The target is a DUF4241 domain-containing protein from Gammaproteobacteria.

Target sequence: MNHRRIFSEERKAHDLAQAQILVGKKLAGLSNVQYYFESEKVTDDIGDIEWQCTDGSTVTMFLLTNGESVGADTLPADIPQAFEFEEGERCSWQTEDLLSSLAANYLVGKNIVGVQAFVDCYISCNYQVLSGFKVLFESGDFIFYYNCGDDGIALLNQLPSPNEGIKSELLESLQ

Starting minibinder sequence: SEFEELLRNLKKRLFKRKGRGFILEDLLKQLMDIFKKYKGKPELAEKFIEEQVKLAKEIFGDSPHFDNLIKIIDEYKKKLN

All structures and binding effects described here are computed predictions, not experimental measurements.

What happens when the binder's K at position 77 becomes F?

Prediction: The candidate is predicted to bind more tightly and becomes the working design. Position 77 lies in helix 4, where neither K nor F keeps a steady contact with the target, so the contacts do not explain the gain.

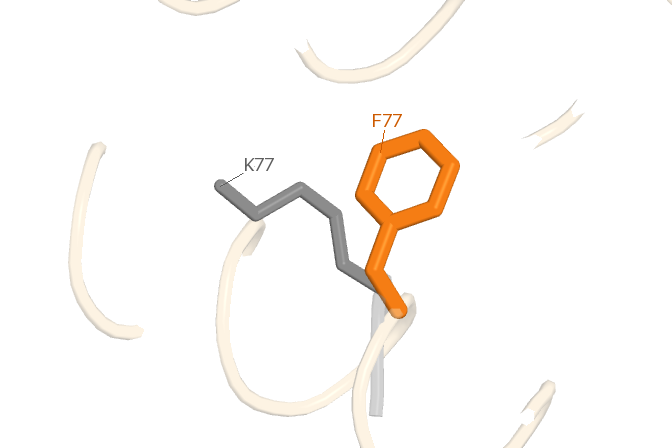
K to F at position 77, with no target residue near enough to draw; close-ups show old side chains in gray, new ones in orange and target residues in blue. In every panel, a dashed line is a polar contact in that particular model; some don't hold up in repeat predictions, and the text doesn't count them.

How does the binder fare with K to L at position 18, L to K at position 44 and F to L at position 66?

Prediction: It outperforms the working design in silico, and all three substitutions carry forward. In helix 1, K18 rests against the target's F83, whereas L18 also reaches F85. A nonpolar side chain plausibly suits these aromatic rings better than a charged one. Positions 44, in a loop, and 66, in helix 4, stay clear of the target, but the gain cannot be assigned to L18 alone.

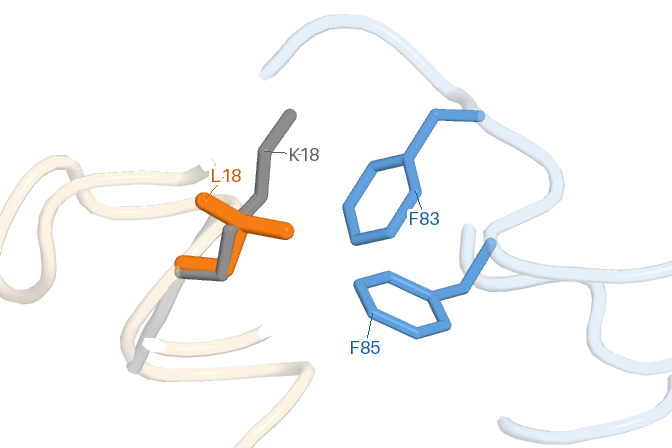
K to L at position 18, with target F83 and F85.

What is the effect of R to Y at position 17?

Prediction: The substitution is predicted to be strongly deleterious and is not kept. R17, in helix 1, forms a salt bridge with the target's D150 and a hydrogen bond to the backbone of its T65. Y17 lies against D150 and hydrogen-bonds to it, but gives up the charge pairing and the link to T65, which may account for the drop.

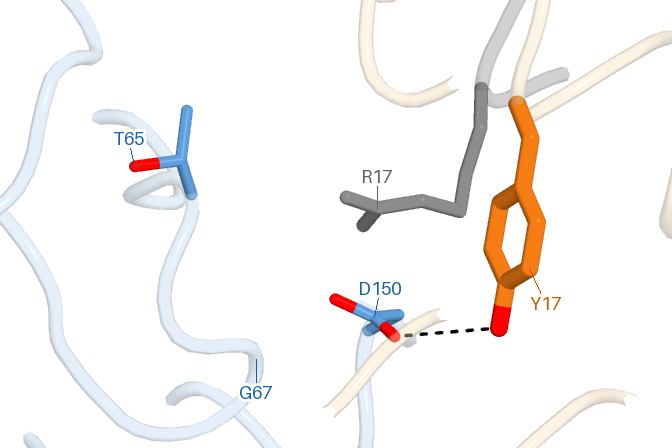
R to Y at position 17, with target T65, G67 and D150.

What if R to Y at position 17 comes together with K to M at position 16 and L to D at position 27?

Prediction: This combination is predicted to improve binding and becomes the working design. In helix 1, M16 retains the backbone hydrogen bond to the target's Y35 and the packing against Y35 and D150, but loses K16's salt bridges to D45 and D151 and its hydrogen bond to the D150 backbone. Y17 meets D150 as it does on its own, and the binder's R13 pairs with D151 in both cases. Position 27, in helix 2, has no lasting target contact. Since Y17 alone does poorly, M16, D27 or both apparently outweigh or remove its cost, though the contacts do not show how.

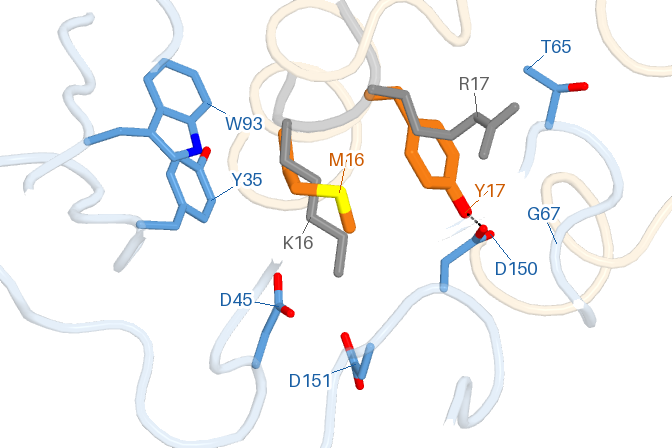
K to M at position 16 and R to Y at position 17, with target Y35, D45, T65, G67, W93, D150 and D151.

What follows from K to Y at position 11?

Prediction: Binding is predicted to be much weaker, so K11 stays. This helix 1 residue lies along the target's F37 and E89 and forms a salt bridge with E89. Tyrosine cannot supply that charge, a possible cause of the loss, but the candidate has no reliably modelled placement from which to read new contacts.

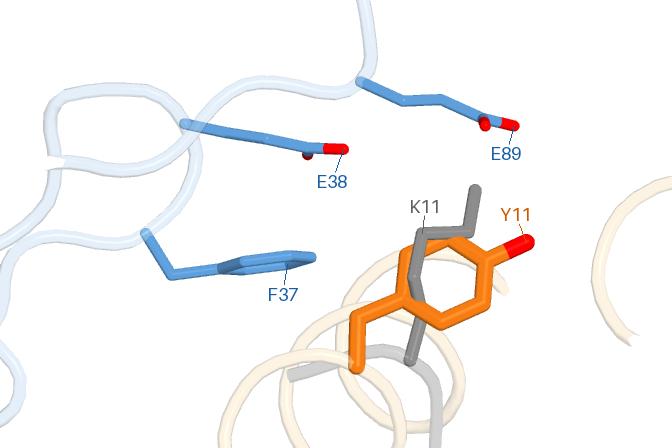
K to Y at position 11, overlaid on the working design's pose, with target F37, E38 and E89.

How do Y to H at position 17, K to L at position 29 and H to N at position 65 act together?

Prediction: The candidate underperforms badly in silico and is set aside. In the working design, Y17 and H65, the latter in helix 4, hydrogen-bond to the target's D150, and H65 also bonds to the backbone of its T65. K29, in helix 2, only grazes target F85. Smaller side chains at 17 and 65 might fall short of their partners, but the new binding arrangement is too uncertain to check.

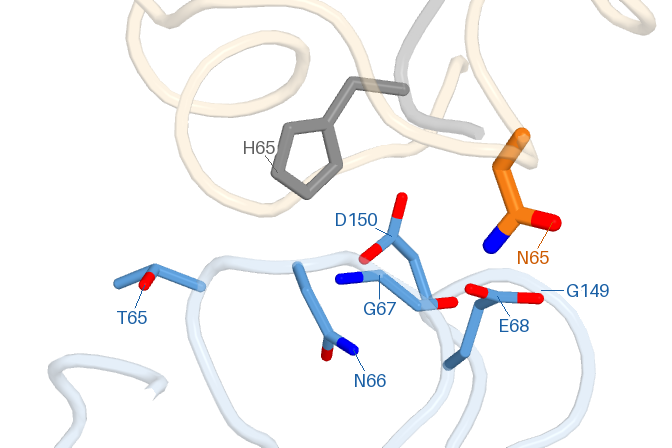
H to N at position 65, overlaid on the working design's pose, with target T65, N66, G67, E68, G149 and D150.

What results from R to H at position 8, K to D at position 12 and K to R at position 29?

Prediction: These substitutions are predicted to impair binding severely and are dropped. In helix 1, H8 still touches the target's F37 but lacks R8's salt bridges to E38 and E40. D12 keeps the backbone bond to target Y35 and the contact with F37, yet no longer reaches V42. R29 leans more fully on target F85. Removing positive charge and adding negative charge near an acidic patch is a likely cause, although no substitution is isolated.

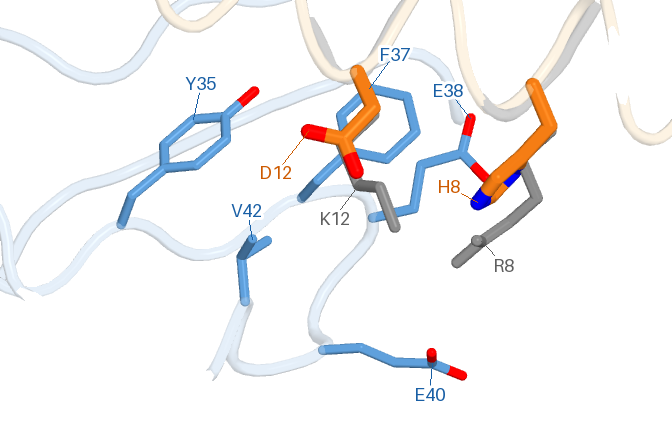
K to D at position 12 and R to H at position 8, with target Y35, F37, E38, E40 and V42.

How does helix 1 respond to K to E at position 11, F to W at position 15 and R to L at position 20?

Prediction: The candidate is predicted to bind far more weakly and is not adopted. E11 loses K11's hold on the target's F37 and E89, perhaps repelled by the latter. W15 keeps most of F15's hydrophobic partners. L20 gives up R20's links to target D45 and D150 and lies against R5, D78 and P80. The binder also docks differently, making the individual effects hard to separate.

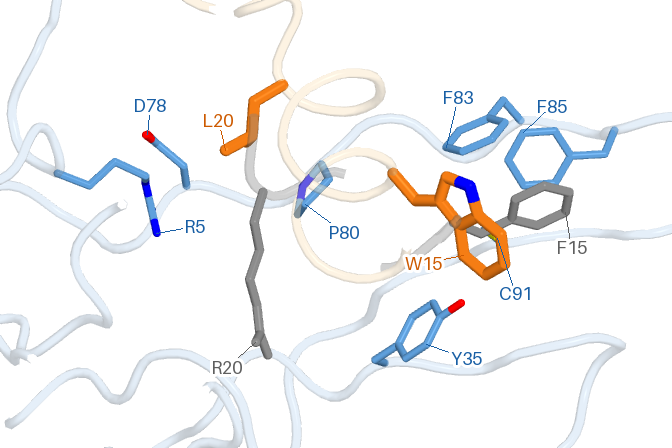
F to W at position 15 and R to L at position 20, with target R5, Y35, D78, P80, F83, F85 and C91.

What comes of E to D at position 4, K to E at position 29 and Q to V at position 52?

Prediction: The set is predicted to be neutral, and the working design stands. Positions 4 and 52, in helices 1 and 3, have no steady target partner before or after. E29 loses only K29's glancing touch on the target's F85, which may be why reversing this charge is tolerated.

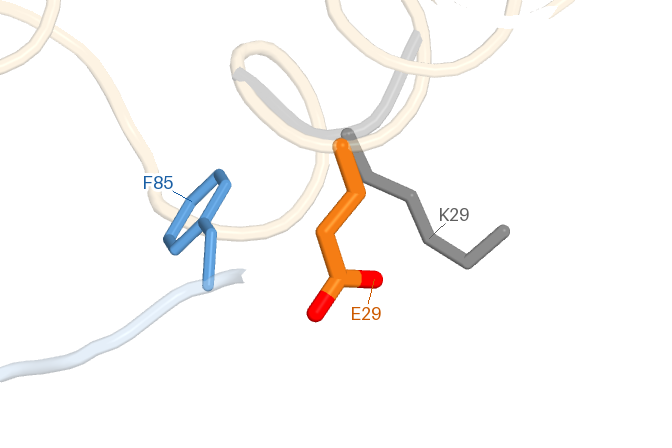
K to E at position 29, with target F85.

What does R to H at position 20 do by itself?

Prediction: It is predicted to be highly deleterious, and R20 is retained. Despite lying against the target's like-charged R5, R20 forms a salt bridge with D45 and a hydrogen bond to the D150 backbone. The shorter, mostly neutral H20 only brushes R5 and D45, and the binder's N68 loses contact with target G149. Arginine's reach and charge seem to outweigh any repulsion from R5.

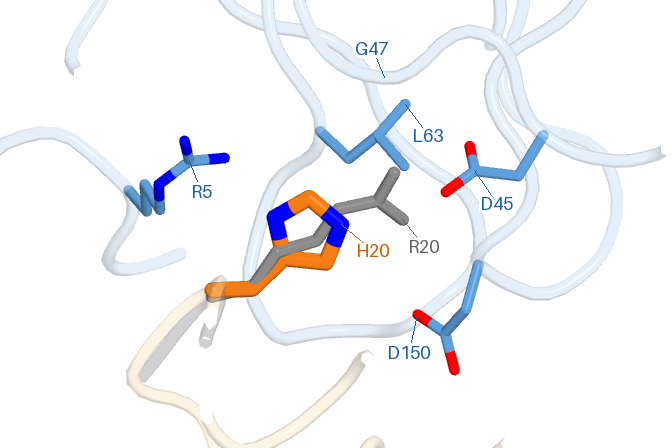
R to H at position 20, with target R5, D45, G47, L63 and D150.

What about L to V at position 18?

Prediction: The candidate performs about equally in silico, and L18 remains. In the working design L18 contacts only the target's F83, and V18 does the same. Either aliphatic side chain appears sufficient here.

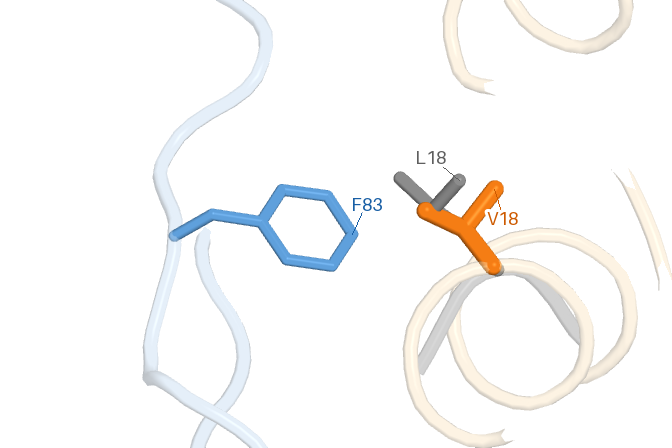
L to V at position 18, with target F83.

How does R to G at position 20 affect the complex?

Prediction: Binding is predicted to weaken sharply, so the substitution is discarded. Glycine has no side chain to reach the target's D45 or D150, and it may also loosen helix 1. No dependable docking emerges, but the result fits the need for arginine suggested by H20.

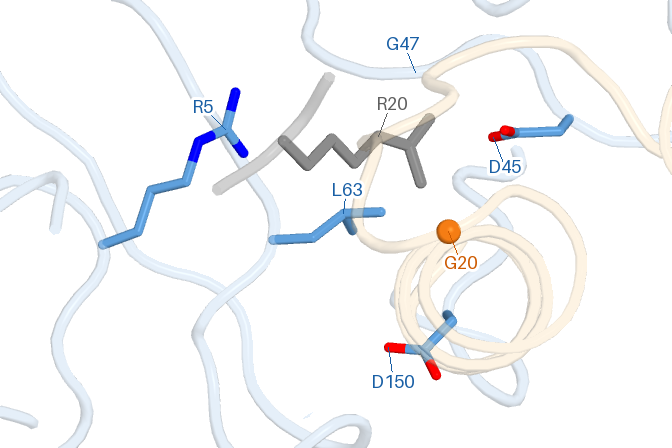
R to G at position 20, overlaid on the working design's pose, with target R5, D45, G47, L63 and D150.

What happens with K to T at position 12, F to Y at position 22 and M to K at position 32?

Prediction: The candidate underperforms by a wide margin in silico and is left behind. T12 preserves K12's contacts, though not its charge. In the loop after helix 1, F22 rests on the target's L64 and T65, while Y22 keeps only T65. In helix 2, K32 touches target F85, as M32 does, and adds E86. The binder's F15 also loses target F83 and E89. Poorer hydrophobic packing may contribute, but no single cause is established.

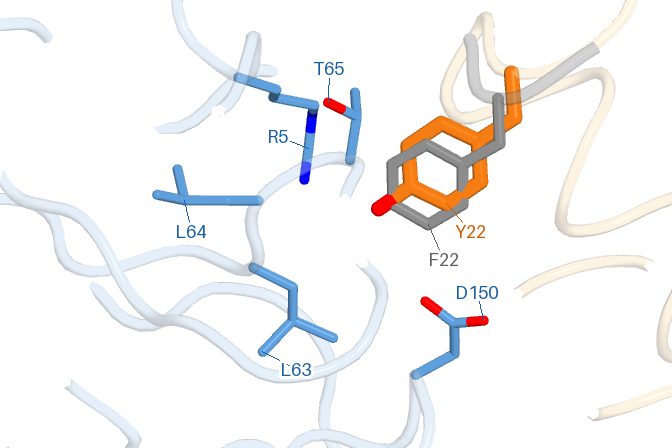
F to Y at position 22, with target R5, L63, L64, T65 and D150.

What is the combined effect of K to S at position 12, F to L at position 15 and N to Y at position 68?

Prediction: The substitutions are predicted to impair binding greatly, and none is kept. S12 loses the target's V42, and L15 loses E89 while keeping its hydrophobic partners. In helix 4, N68 hydrogen-bonds to target D150 and the G149 backbone, whereas Y68 makes no stable contact. The bulky ring may not suit this polar site, though the other substitutions could share the cost.

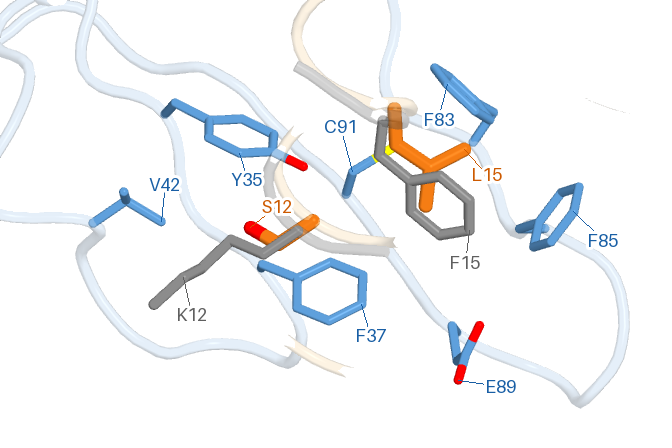
F to L at position 15 and K to S at position 12, with target Y35, F37, V42, F83, F85, E89 and C91.

And if N to Y at position 68 accompanies L to E at position 28 and M to Q at position 32?

Prediction: This candidate is predicted to bind much more weakly and is passed over. L28 and M32, in helix 2, cover the target's F85, where a charged E28 would probably fit poorly, and N68's amide is again gone. The model cannot place this binder with confidence, so these explanations remain tentative.

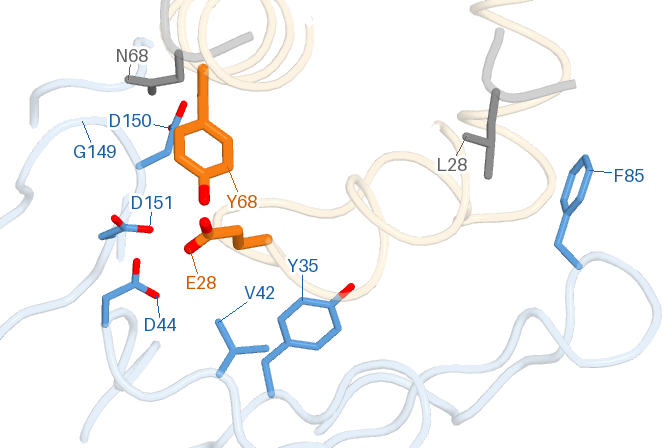
N to Y at position 68 and L to E at position 28, overlaid on the working design's pose, with target Y35, V42, D44, F85, G149, D150 and D151.

What does F to G at position 15 change?

Prediction: A large loss of binding is predicted, and F15 stays. Its ring nestles among the target's F37, F83, F85, E89 and C91, while G15 merely skims Y35, F85, C91 and W93. The binder's H65 and N68 also lose hydrogen bonds to target D150 and G149, respectively. This suggests that F15 anchors the wider interface.

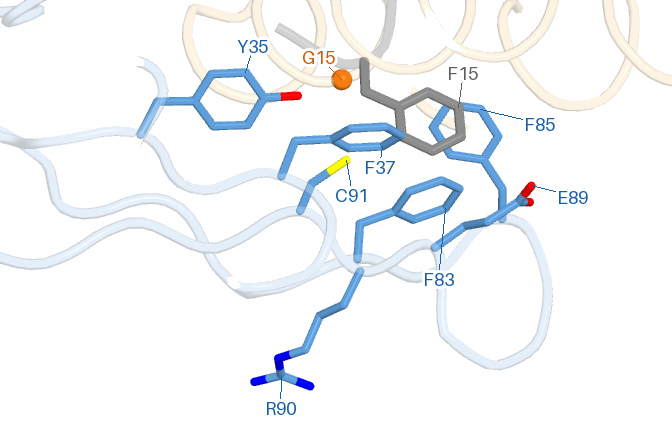
F to G at position 15, with target Y35, F37, F83, F85, E89, R90 and C91.

How does the binder fare with M to L at position 16, L to F at position 28 and M to Q at position 32?

Prediction: Together they are predicted to be neutral, leaving the working design unchanged. L16 keeps M16's contacts with the target's Y35 but not D150, and F28 and Q32 still lie against target F85. Q32 is tolerated here, which points toward E28 or Y68 as the trouble in the previous candidate containing it.

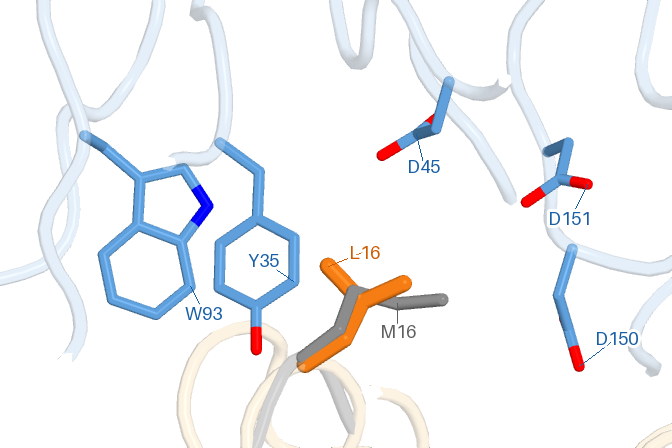
M to L at position 16, with target Y35, D45, W93, D150 and D151.

The best design overall is the working design, carrying M16, Y17, L18, D27, K44, L66 and F77. It is predicted to bind far more tightly than the starting binder, with a confidently modelled interface.

Final sequence: SEFEELLRNLKKRLFMYLGRGFILEDDLKQLMDIFKKYKGKPEKAEKFIEEQVKLAKEIFGDSPHLDNLIKIIDEYFKKLN

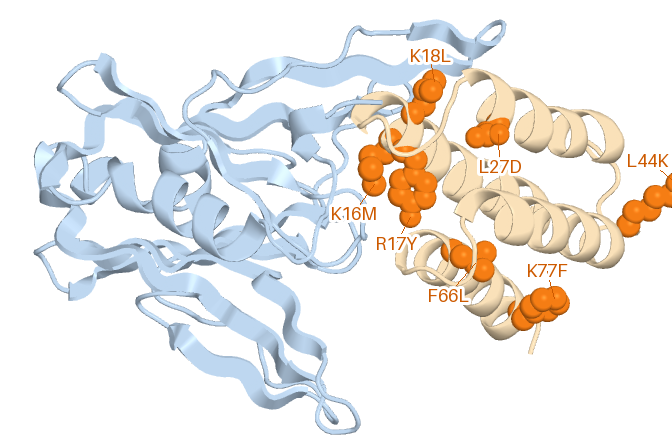
The whole final complex, with the target in pale blue, the binder in pale orange and side chains that differ from the start as orange spheres.

The predictions favor a hydrophobic anchor, F15, against the target's F37, F83, F85 and C91, supported by L or V at binder position 18 and a nonpolar residue at 28. Around it they favor long, positive side chains: R20 for target D45 and K11 for E89, with less direct evidence for R8 near E38 and E40 and for K12. Grouped substitutions also suggest keeping F22 against target L64 and T65, and H65 and N68 as hydrogen-bonding partners for D150 and nearby backbone. Binder positions 16, 29 and 32 allow some variation. The predictions argue against removing the ring at 15, shortening R20, stripping positive charge from positions 8, 11 and 12, or introducing Y17 without its accompanying substitutions.